# Mutating a minibinder against an HK97 gp10 family phage protein

The target is an HK97 gp10 family phage protein from Intestinimonas, or possibly one domain of it.

Target sequence: MQTAYLDRNALERLAADFNDLLREYPEWRREMYEEMGRAVLVEVQRGLGNGEAAGWQEAVVGSGGGYAAVRPKKETFTRDGGSGEPYAVGYVTNSIENGHKQEKGRYVPALGKKLVADRVAGKGAYLAARQRAEEIAYQAAERFAKKIQAKLQEG

Starting binder sequence: MRRRRVRFRYRGGGARTIIISWDEDAFSPPSPERIDRDIQRIASKLAEIDRILASGGLSEEDEEEIESLEEEVDEDLEELFEELAAFQ

Predicted complex (target, then binder):
Amino acid sequence: MQTAYLDRNALERLAADFNDLLREYPEWRREMYEEMGRAVLVEVQRGLGNGEAAGWQEAVVGSGGGYAAVRPKKETFTRDGGSGEPYAVGYVTNSIENGHKQEKGRYVPALGKKLVADRVAGKGAYLAARQRAEEIAYQAAERFAKKIQAKLQEG
Amino acid sequence: MRRRRVRFRYRGGGARTIIISWDEDAFSPPSPERIDRDIQRIASKLAEIDRILASGGLSEEDEEEIESLEEEVDEDLEELFEELAAFQ
């Protein structure tokens, strides 16, 4: 193992780099979680398709910047088509995700069409997005780590 | 093979949620939170070296303490770079 001792000029440069890191790093970490959330949201929306349900989903970063979340929007309801009660979009998203029993020919305002089968298969949009979320997380973390490496190697 | 533990959970109560965070309690997670703590630890040791140098009139004991802190910083830097490389 080589000696780890630094000369004073190297020490001053290292201290300056770490002071810069402390200033810049929190934004890079938040950007990483925003990228993760945005990319996972896109995957959920892709699984849900071109209907209204894709617009009910959101990506947020926790207030402390330690996580991202992708979820149906809170306090958001389906539009009333004039004949039925609005539903919380989270409950409708769960039905779309898991599938449900239905009556053939019944109109469903959230889907904008009549049902043609007695059971709707679940889309699994959140399940599929979860399966890709690890890859997305690694890609975002790699960019984050590279920013730190680049700062420390500028010397 | 580099595999990181990313937590995913679904919430009950009629809403789906994907939470993307890192498991801080695992034995070998180069999590962003761990990287943050390691950066702060190194910065703290560098600041301590600066405080000792700024006191003036360095004793032999002060010089030994600085050398010890510098060795710790180098060890911590090696760890930090290993953690960063785990994302490659």
């Amino acid at each position: 193992m080589q000696t780890a001792y630094l000369d004073r000029n190297a020490l001053e440069r290292l201290a300056a780099d770490f002071n810069d890191l402390l200033r810049e790093y929190p934004e890079w970490r938040r950007e990483m979680y925003e990228e993760m959330g945005r990319a996972v949201l896109v995957e959920v929306q892709r699984g849900l398709g071109n209907g209204e349900a894709a617009g009910w989903q959101e990506a947020v970063v926790g207030s402390g910047g330690g996580y991202a979340a992708v979820r149906p929007k809170k306090e958001t309801f389906t539009r009333d088509g004039g004949s039925g009660e609005p539903y919380a979009v989270g409950y409708v998203t769960n039905s779309i995700e898991n599938g449900h029993k239905q009556e053939k020919g019944r109109y469903v305002p959230a889907l904008g069409k009549k049902l043609v089968a007695d059971r709707v298969a679940g889309k699994g949009a959140y399940l599929a997005a979860r399966q890709r979320a690890e890859e997305i997380a690694y890609q975002a973390a790699e960019r984050f780590a590279k920013k730190i490496q680049a700062k420390l190697q500028e010397g | 093979m580099r595999r990181r533990r990313v937590r995913f959970r679904y919430r009950g109560g009629g809403a789906r949620t994907i939470i993307i965070s890192w498991d801080e309690d695992a034995f070998s997670p180069p999590s962003p939170e761990r990287i943050d703590r390691d950066i702060q630890r190194i910065a703290s040791k560098l600041a301590e070296i600066d405080r000792i140098l700024a006191s003036g009139g360095l004793s032999e004991e002060d010089e030994e303490e600085i050398e010890s802190l510098e060795e710790e910083v180098d060890e911590d830097l090696e760890e930090l770079f290993e953690e960063l490389a785990a994302f490659q």

All structures and outcomes here come from computer predictions, and none has been measured.

## Round 1: Arg16→Ile

Problem: Would the binder mutation Arg16→Ile be a gain or a loss for binding to the target?

Solution: A predicted gain, and this variant becomes the running best. In a binder loop, Arg16 rests against target Glu97 and Tyr126 and hydrogen-bonds to target Asn98. Isoleucine gives up that bond but keeps the packing, along with a backbone hydrogen bond to target Asn94. A compact hydrophobic side chain probably suits the spot beside the tyrosine ring better than a long, charged one.

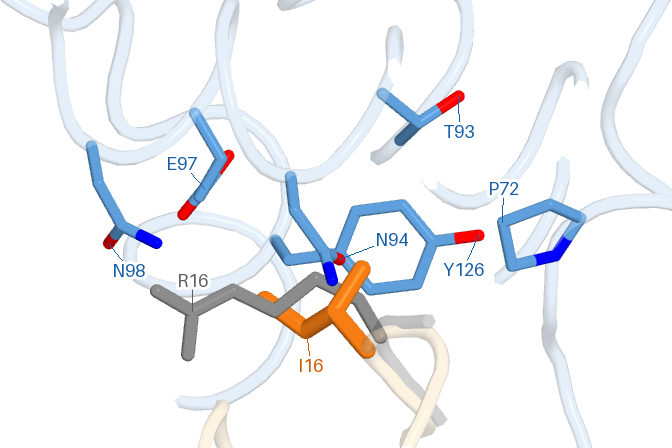
Arg16→Ile, with the old side chain in gray, the new one in orange, and target residues including Asn94, Glu97, Asn98 and Tyr126 in blue. The close-ups each come from a single predicted structure, whose polar contacts are dashed; the description keeps to bonds found in a majority of the models.

## Round 2: Asp36→Arg and Ile39→Leu

Problem: In a word or two, what do Asp36→Arg and Ile39→Leu together do to predicted binding?

Solution: Steep decline, so neither is kept. Both sit in the binder's first helix, where Asp36 meets target Tyr25 and Ile39 nestles among target Phe18, Leu21, Leu22, Tyr25 and Ile148. The variant cannot be placed reliably on the target, so there are no new contacts to interpret, and this round cannot separate the two effects.

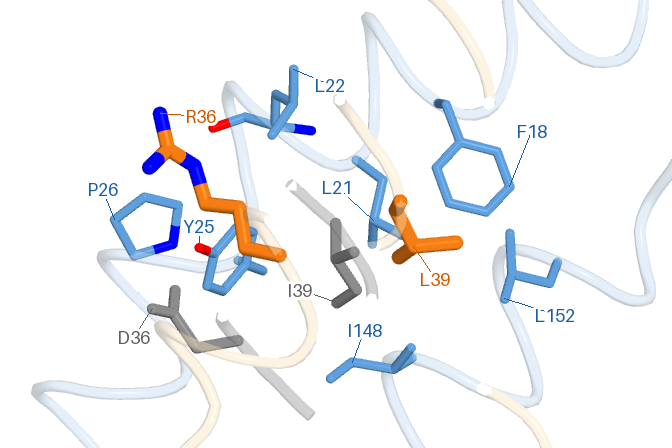
Asp36→Arg and Ile39→Leu, overlaid on the earlier design's pose near target Phe18, Leu22, Tyr25 and Ile148.

## Round 3: Ile39→Leu and Gln88→Glu

Problem: Should Ile39→Leu and Gln88→Glu go forward into the next round?

Solution: No; they are predicted to undermine binding. Leucine retains most of the neighbors of binder position 39 but no longer reaches target Ile148. At the binder's C-terminus, Gln88 lies against target Lys146 and hydrogen-bonds to target Gln149, whereas glutamate only grazes target Glu142. The hydrogen bond from binder Glu33 to target Tyr33 also disappears. Either mutation could be responsible.

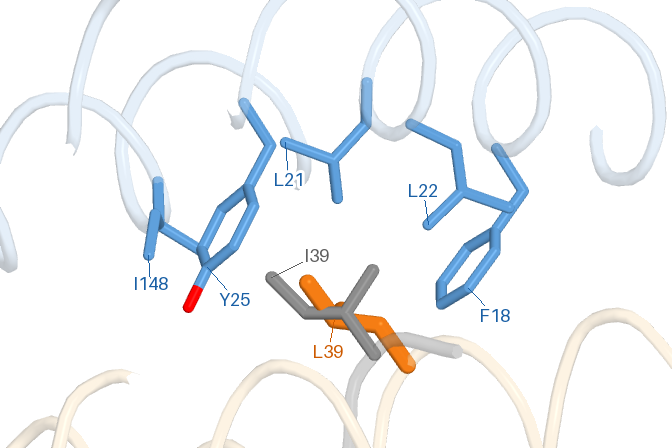
Ile39→Leu among target Phe18, Leu21, Leu22, Tyr25 and Ile148.

## Round 4: Asp36→Arg

Problem: Would Asp36→Arg alone be a gain or a loss for binding?

Solution: A predicted loss, so aspartate stays. Both side chains lean on target Tyr25, and the differences lie elsewhere. Binder Glu33 gains a hydrogen bond to that tyrosine, but binder Ala15 leaves target Pro72 and Gly90, and binder Trp22 leaves target Ala137. Arginine's length or positive charge may shift how the binder sits.

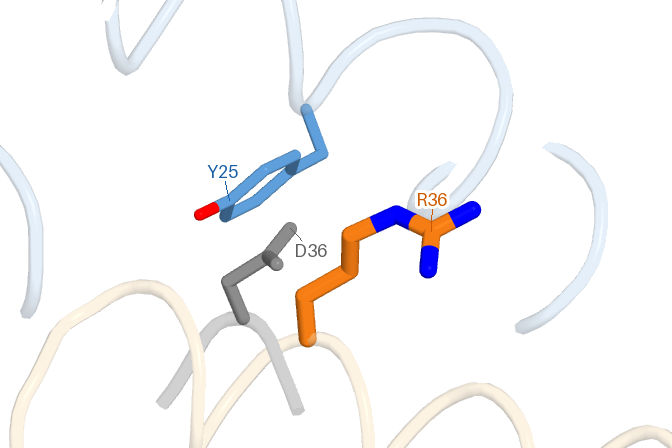
Asp36→Arg beside target Tyr25.

## Round 5: Leu80→Lys

Problem: How would you sum up the predicted effect of Leu80→Lys on binding?

Solution: A large decline, and the mutation is dropped. Leu80, in the binder's second helix, helps cover target Phe18, and with lysine the prediction settles on no dependable arrangement. A likely reason is the cost of taking a charged group out of water and into a hydrophobic cluster.

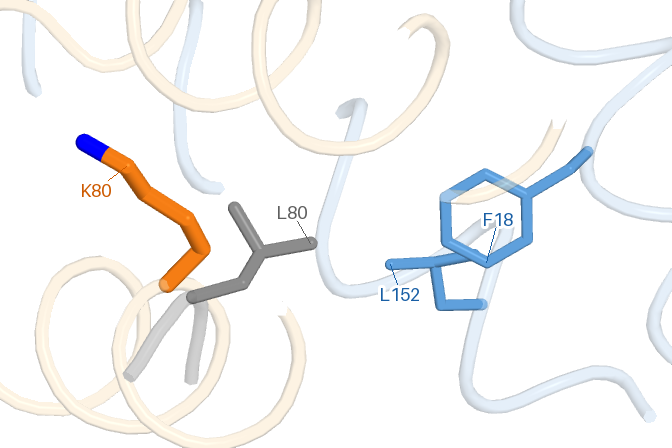
Leu80→Lys, overlaid on the earlier design's pose near target Phe18 and Leu152.

## Round 6: Thr17→Phe, Leu53→Phe and Asp74→Phe

Problem: Should Thr17→Phe, Leu53→Phe and Asp74→Phe join the running best?

Solution: No; together they appear to weaken modelled binding. The rings find no new partners: binder position 17 still touches target Arg71, position 53 still touches target Arg8, and position 74 still makes no consistent contact. Meanwhile, binder Ile16 loses its backbone hydrogen bond to target Asn94, and binder Ala15 loses its packing. Disturbing this loop may outweigh the contacts gained elsewhere.

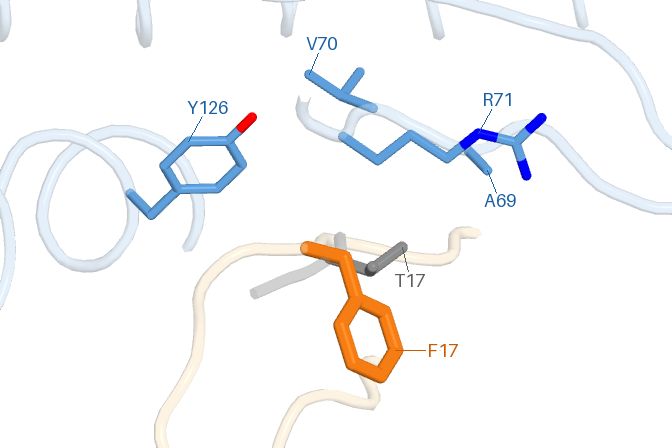
Thr17→Phe with target Ala69, Val70, Arg71 and Tyr126.

## Round 7: Ile18→Val, Ile20→Leu and Leu84→Phe

Problem: Would Ile18→Val, Ile20→Leu and Leu84→Phe add up to a gain or a loss?

Solution: A large predicted loss, and all are discarded. Binder Ile18 and Ile20 lie on a strand that forms backbone hydrogen bonds with target Val70 and Ala68, while their side chains cover a patch including target Met36, Val40 and Tyr126. Binder Leu84 meets target Ala145, Ile148 and Gln149. The variant's placement is too uncertain to interpret. Since every replacement is hydrophobic, shape probably matters at one or more of these sites.

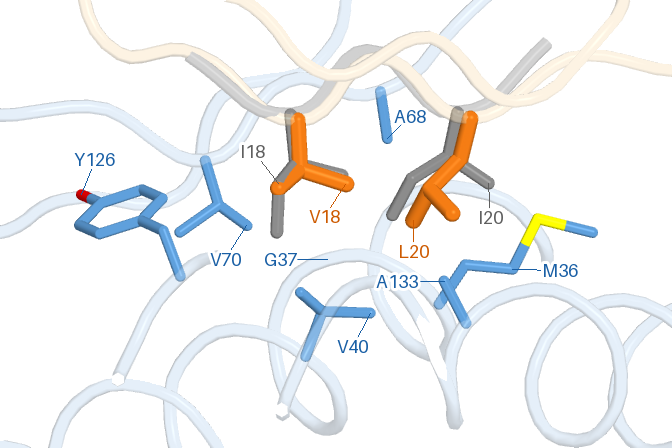
Ile18→Val and Ile20→Leu near target Met36, Val40, Ala68, Val70 and Tyr126.

## Round 8: Leu46→Glu

Problem: In brief, what happens to predicted binding with Leu46→Glu?

Solution: A sharp decline, so leucine stays. From the binder's first helix, Leu46 presses against target Leu14, Ala15 and Phe18. Glutamate yields no trustworthy model of the complex, plausibly because these nonpolar neighbors offer its charge no partner.

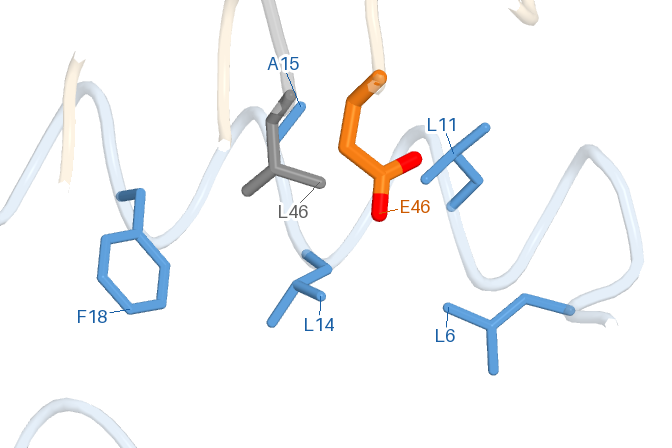
Leu46→Glu, overlaid on the earlier design's pose near target Leu11, Leu14, Ala15 and Phe18.

## Round 9: Ile16→Arg and Glu70→Lys

Problem: Should Ile16→Arg and Glu70→Lys be carried forward?

Solution: No; they are predicted to undermine binding severely. The first undoes round 1, returning arginine to the site by target Glu97 and Tyr126. The second reverses a charge where the binder's second helix touches target Tyr5. No reliable complex emerges. Round 1 suggests that arginine contributes, but the lysine's share is unknown.

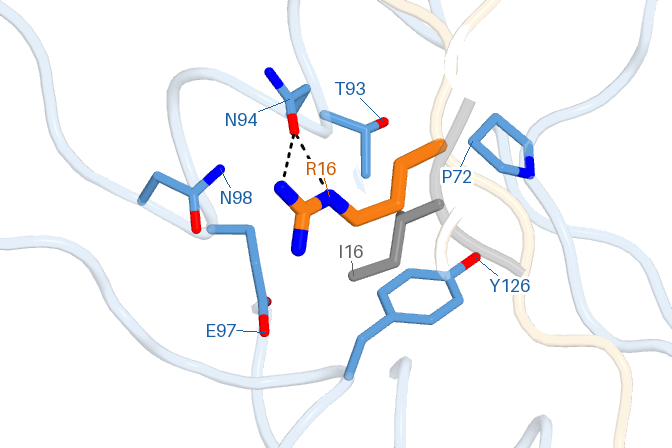
Ile16→Arg near target Asn94, Glu97, Asn98 and Tyr126.

## Round 10: Ile42→Phe, Glu67→Thr and Phe87→Asn

Problem: Does binding stand to gain or lose from Ile42→Phe, Glu67→Thr and Phe87→Asn?

Solution: It is predicted to lose heavily, and the running best stands. Binder Ile42 touches target Phe18, binder Phe87 covers target Ala141 and Ala145, and binder Glu67 has no lasting target contact. Where the variant would sit is unclear. Crowding at position 42 and loss of nonpolar cover at position 87 are both plausible, but neither is tested alone.

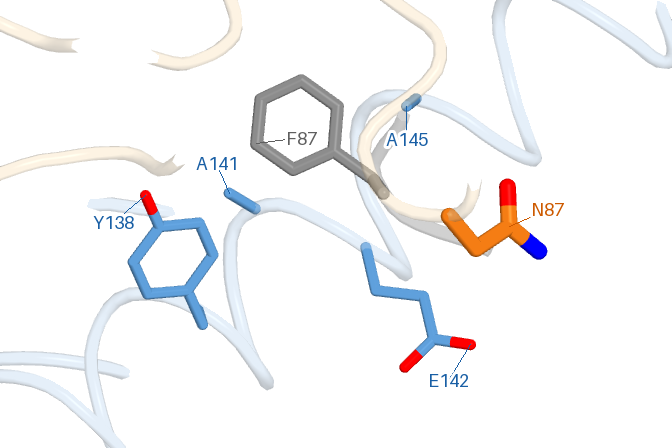
Phe87→Asn, overlaid on the earlier design's pose near target Tyr138, Ala141, Glu142 and Ala145.

## Round 11: Ile39→Trp

Problem: What short verdict describes predicted binding after Ile39→Trp?

Solution: Major decline, so isoleucine is retained. Binder Ile39 fits among target Phe18, Leu21, Leu22, Tyr25 and Ile148, and the tryptophan variant finds no convincing position on the target. Its double ring is probably too bulky. Both leucine variants also fare worse, which fits a preference for isoleucine's shape, although each carries another mutation.

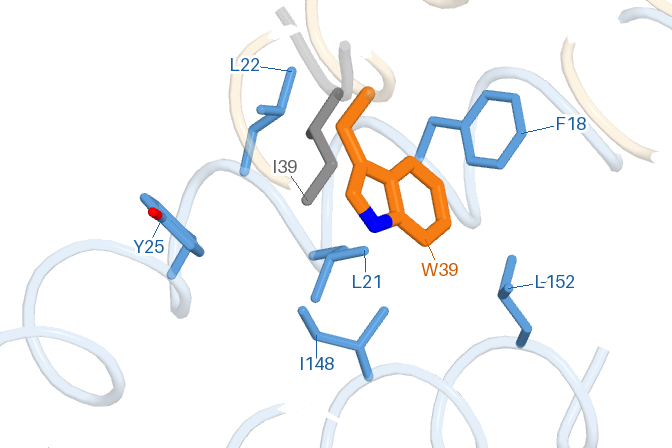
Ile39→Trp among target Phe18, Leu21, Leu22, Tyr25, Ile148 and Leu152.

## Round 12: Pro30→Asp, Asp36→Gly and Leu77→Phe

Problem: Should Pro30→Asp, Asp36→Gly and Leu77→Phe be adopted?

Solution: Yes; they are predicted to boost binding, and all enter the running best. Binder loop position 30 has no stable target contact before or after, Gly36 only brushes target Tyr25, and Phe77 meets target Phe18 as leucine does. Elsewhere, binder Arg2 and Arg4 now reach target Tyr138 and binder Pro32 reaches target Ala141, while binder Ala43 leaves target Phe18. The binder may settle differently, but the contacts single out no one mutation.

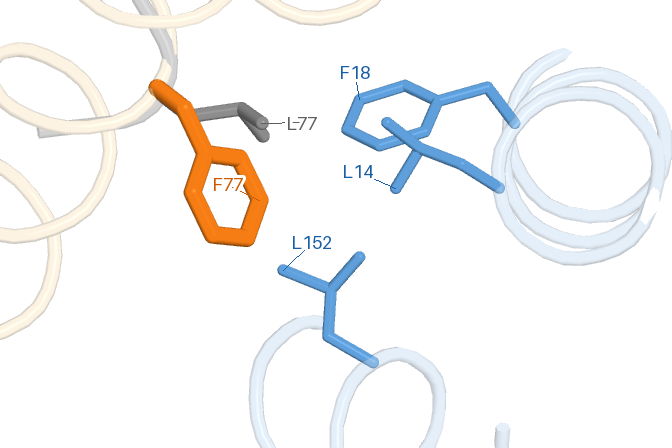
Leu77→Phe with target Leu14, Phe18 and Leu152.

## Round 13: Gly36→Arg

Problem: Would Gly36→Arg be a gain or a loss for binding?

Solution: A large predicted loss, so glycine stays. Binder Gly36 makes only glancing contact with target Tyr25, yet arginine leaves the whole complex uncertain. With round 4, this shows arginine faring worse than both aspartate and glycine, suggesting that its bulk or positive charge is unwelcome here.

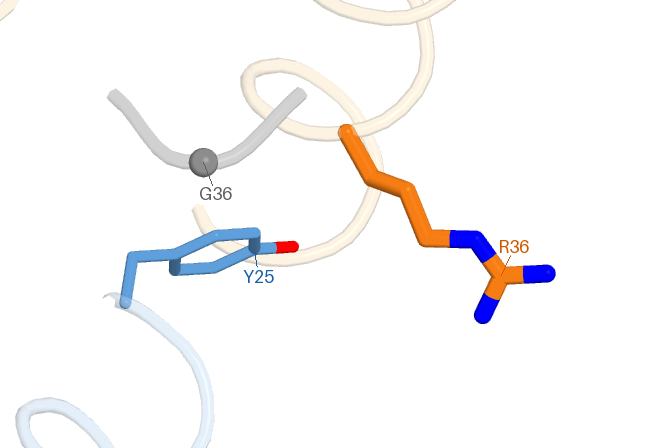
Gly36→Arg, overlaid on the earlier design's pose beside target Tyr25.

## Round 14: Ile16→Lys, Thr17→Phe and Ile18→Val

Problem: Which verdict describes the predicted effect of Ile16→Lys, Thr17→Phe and Ile18→Val on binding?

Solution: Decline. None is kept. Binder Lys16 still lies against target Glu97 and Tyr126 but lacks the backbone hydrogen bond to target Asn94. Binder Phe17 keeps the contact with target Arg71. Binder Val18 preserves the strand pairing but, being smaller, loses target Ala129 and Arg130. The changes at positions 16 and 18 could each loosen this segment.

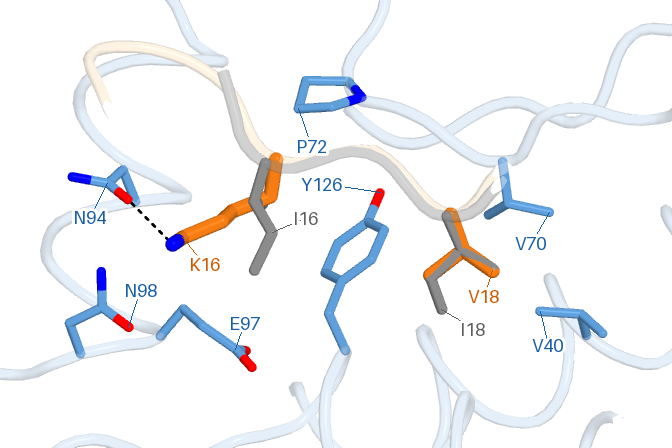
Ile16→Lys and Ile18→Val near target Val40, Val70, Asn94, Glu97 and Tyr126.

## Round 15: Glu33→Asp and Gln88→Phe

Problem: Do Glu33→Asp and Gln88→Phe belong in the running best?

Solution: No; they are expected to weaken binding. Binder Asp33 keeps the salt bridge to target Arg29 but loses the packing against it and the hydrogen bond to target Tyr33, presumably for lack of reach. Binder Phe88 trades a hydrogen bond to target Gln149 for packing across target Glu142, Ala145, Lys146 and Gln149. That broader contact apparently does not make up for the pair's losses.

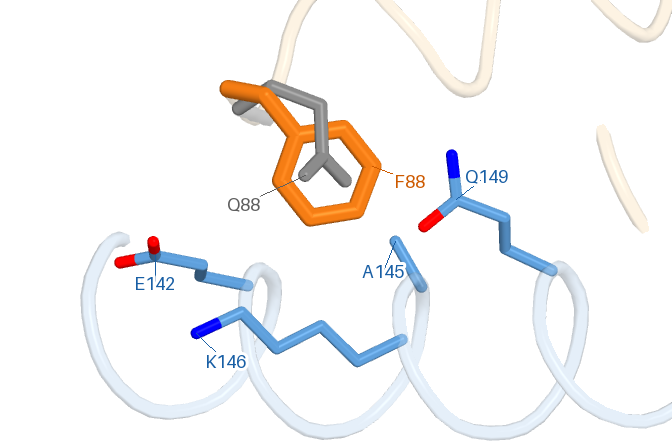
Gln88→Phe with target Glu142, Ala145, Lys146 and Gln149.

## Round 16: Asp50→Leu and Phe77→Leu

Problem: Would Asp50→Leu with Phe77→Leu be a gain or a loss for binding?

Solution: A predicted gain, and both are kept. In the binder's first helix, Asp50 scarcely reaches target Ala15, whereas leucine settles against target Leu11 and Glu12. Binder position 77 returns to its original leucine and still touches target Phe18. Leu50 plausibly extends the hydrophobic face and removes a negative charge near target Glu12, though its effect is not isolated.

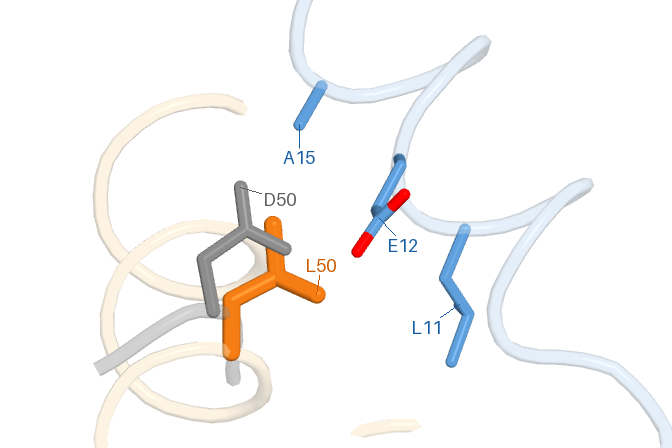
Asp50→Leu with target Leu11, Glu12 and Ala15.

## The overall best design

The round 16 design is the overall best, and its predicted binding is far better than that of the start. It carries Arg16→Ile, Pro30→Asp, Asp36→Gly and Asp50→Leu. Its interface is modelled with confidence and includes a hydrogen bond from binder Asp30 to target Tyr138.

Final binder sequence: MRRRRVRFRYRGGGAITIIISWDEDAFSPDSPERIGRDIQRIASKLAEILRILASGGLSEEDEEEIESLEEEVDEDLEELFEELAAFQ

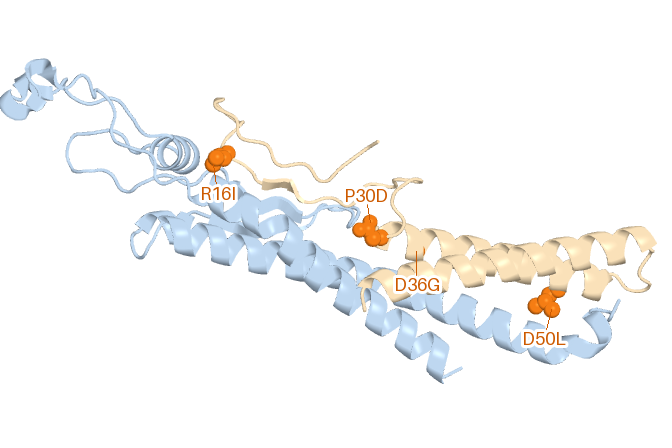
The whole final complex, with the target in pale blue, the binder in pale orange, and side chains that differ from the start as orange spheres.

## What this target wants from a binder

The predictions favor a hydrophobic helical face around target Phe18, supplied by binder Ile39, Ile42, Leu46, Leu77 and Leu80 and extended toward target Leu11 by binder Leu50. Binder Leu84 and Phe87 add nonpolar cover around target Ala145.

They also favor isoleucine at binder position 16, beside target Tyr126, followed by a strand that pairs with target Ala68 and Val70. The best design keeps Ile18 and Ile20 on that strand, and a glutamate at position 33 long enough to reach both target Arg29 and Tyr33, although these positions are varied only alongside others.

The clearest things to avoid, judging by predictions for single mutations, are glutamate at binder position 46, lysine at 80, tryptophan at 39, and arginine at 16 or 36. The combined mutations add a caution: neither a similar side chain nor a larger ring can be assumed to preserve the fit.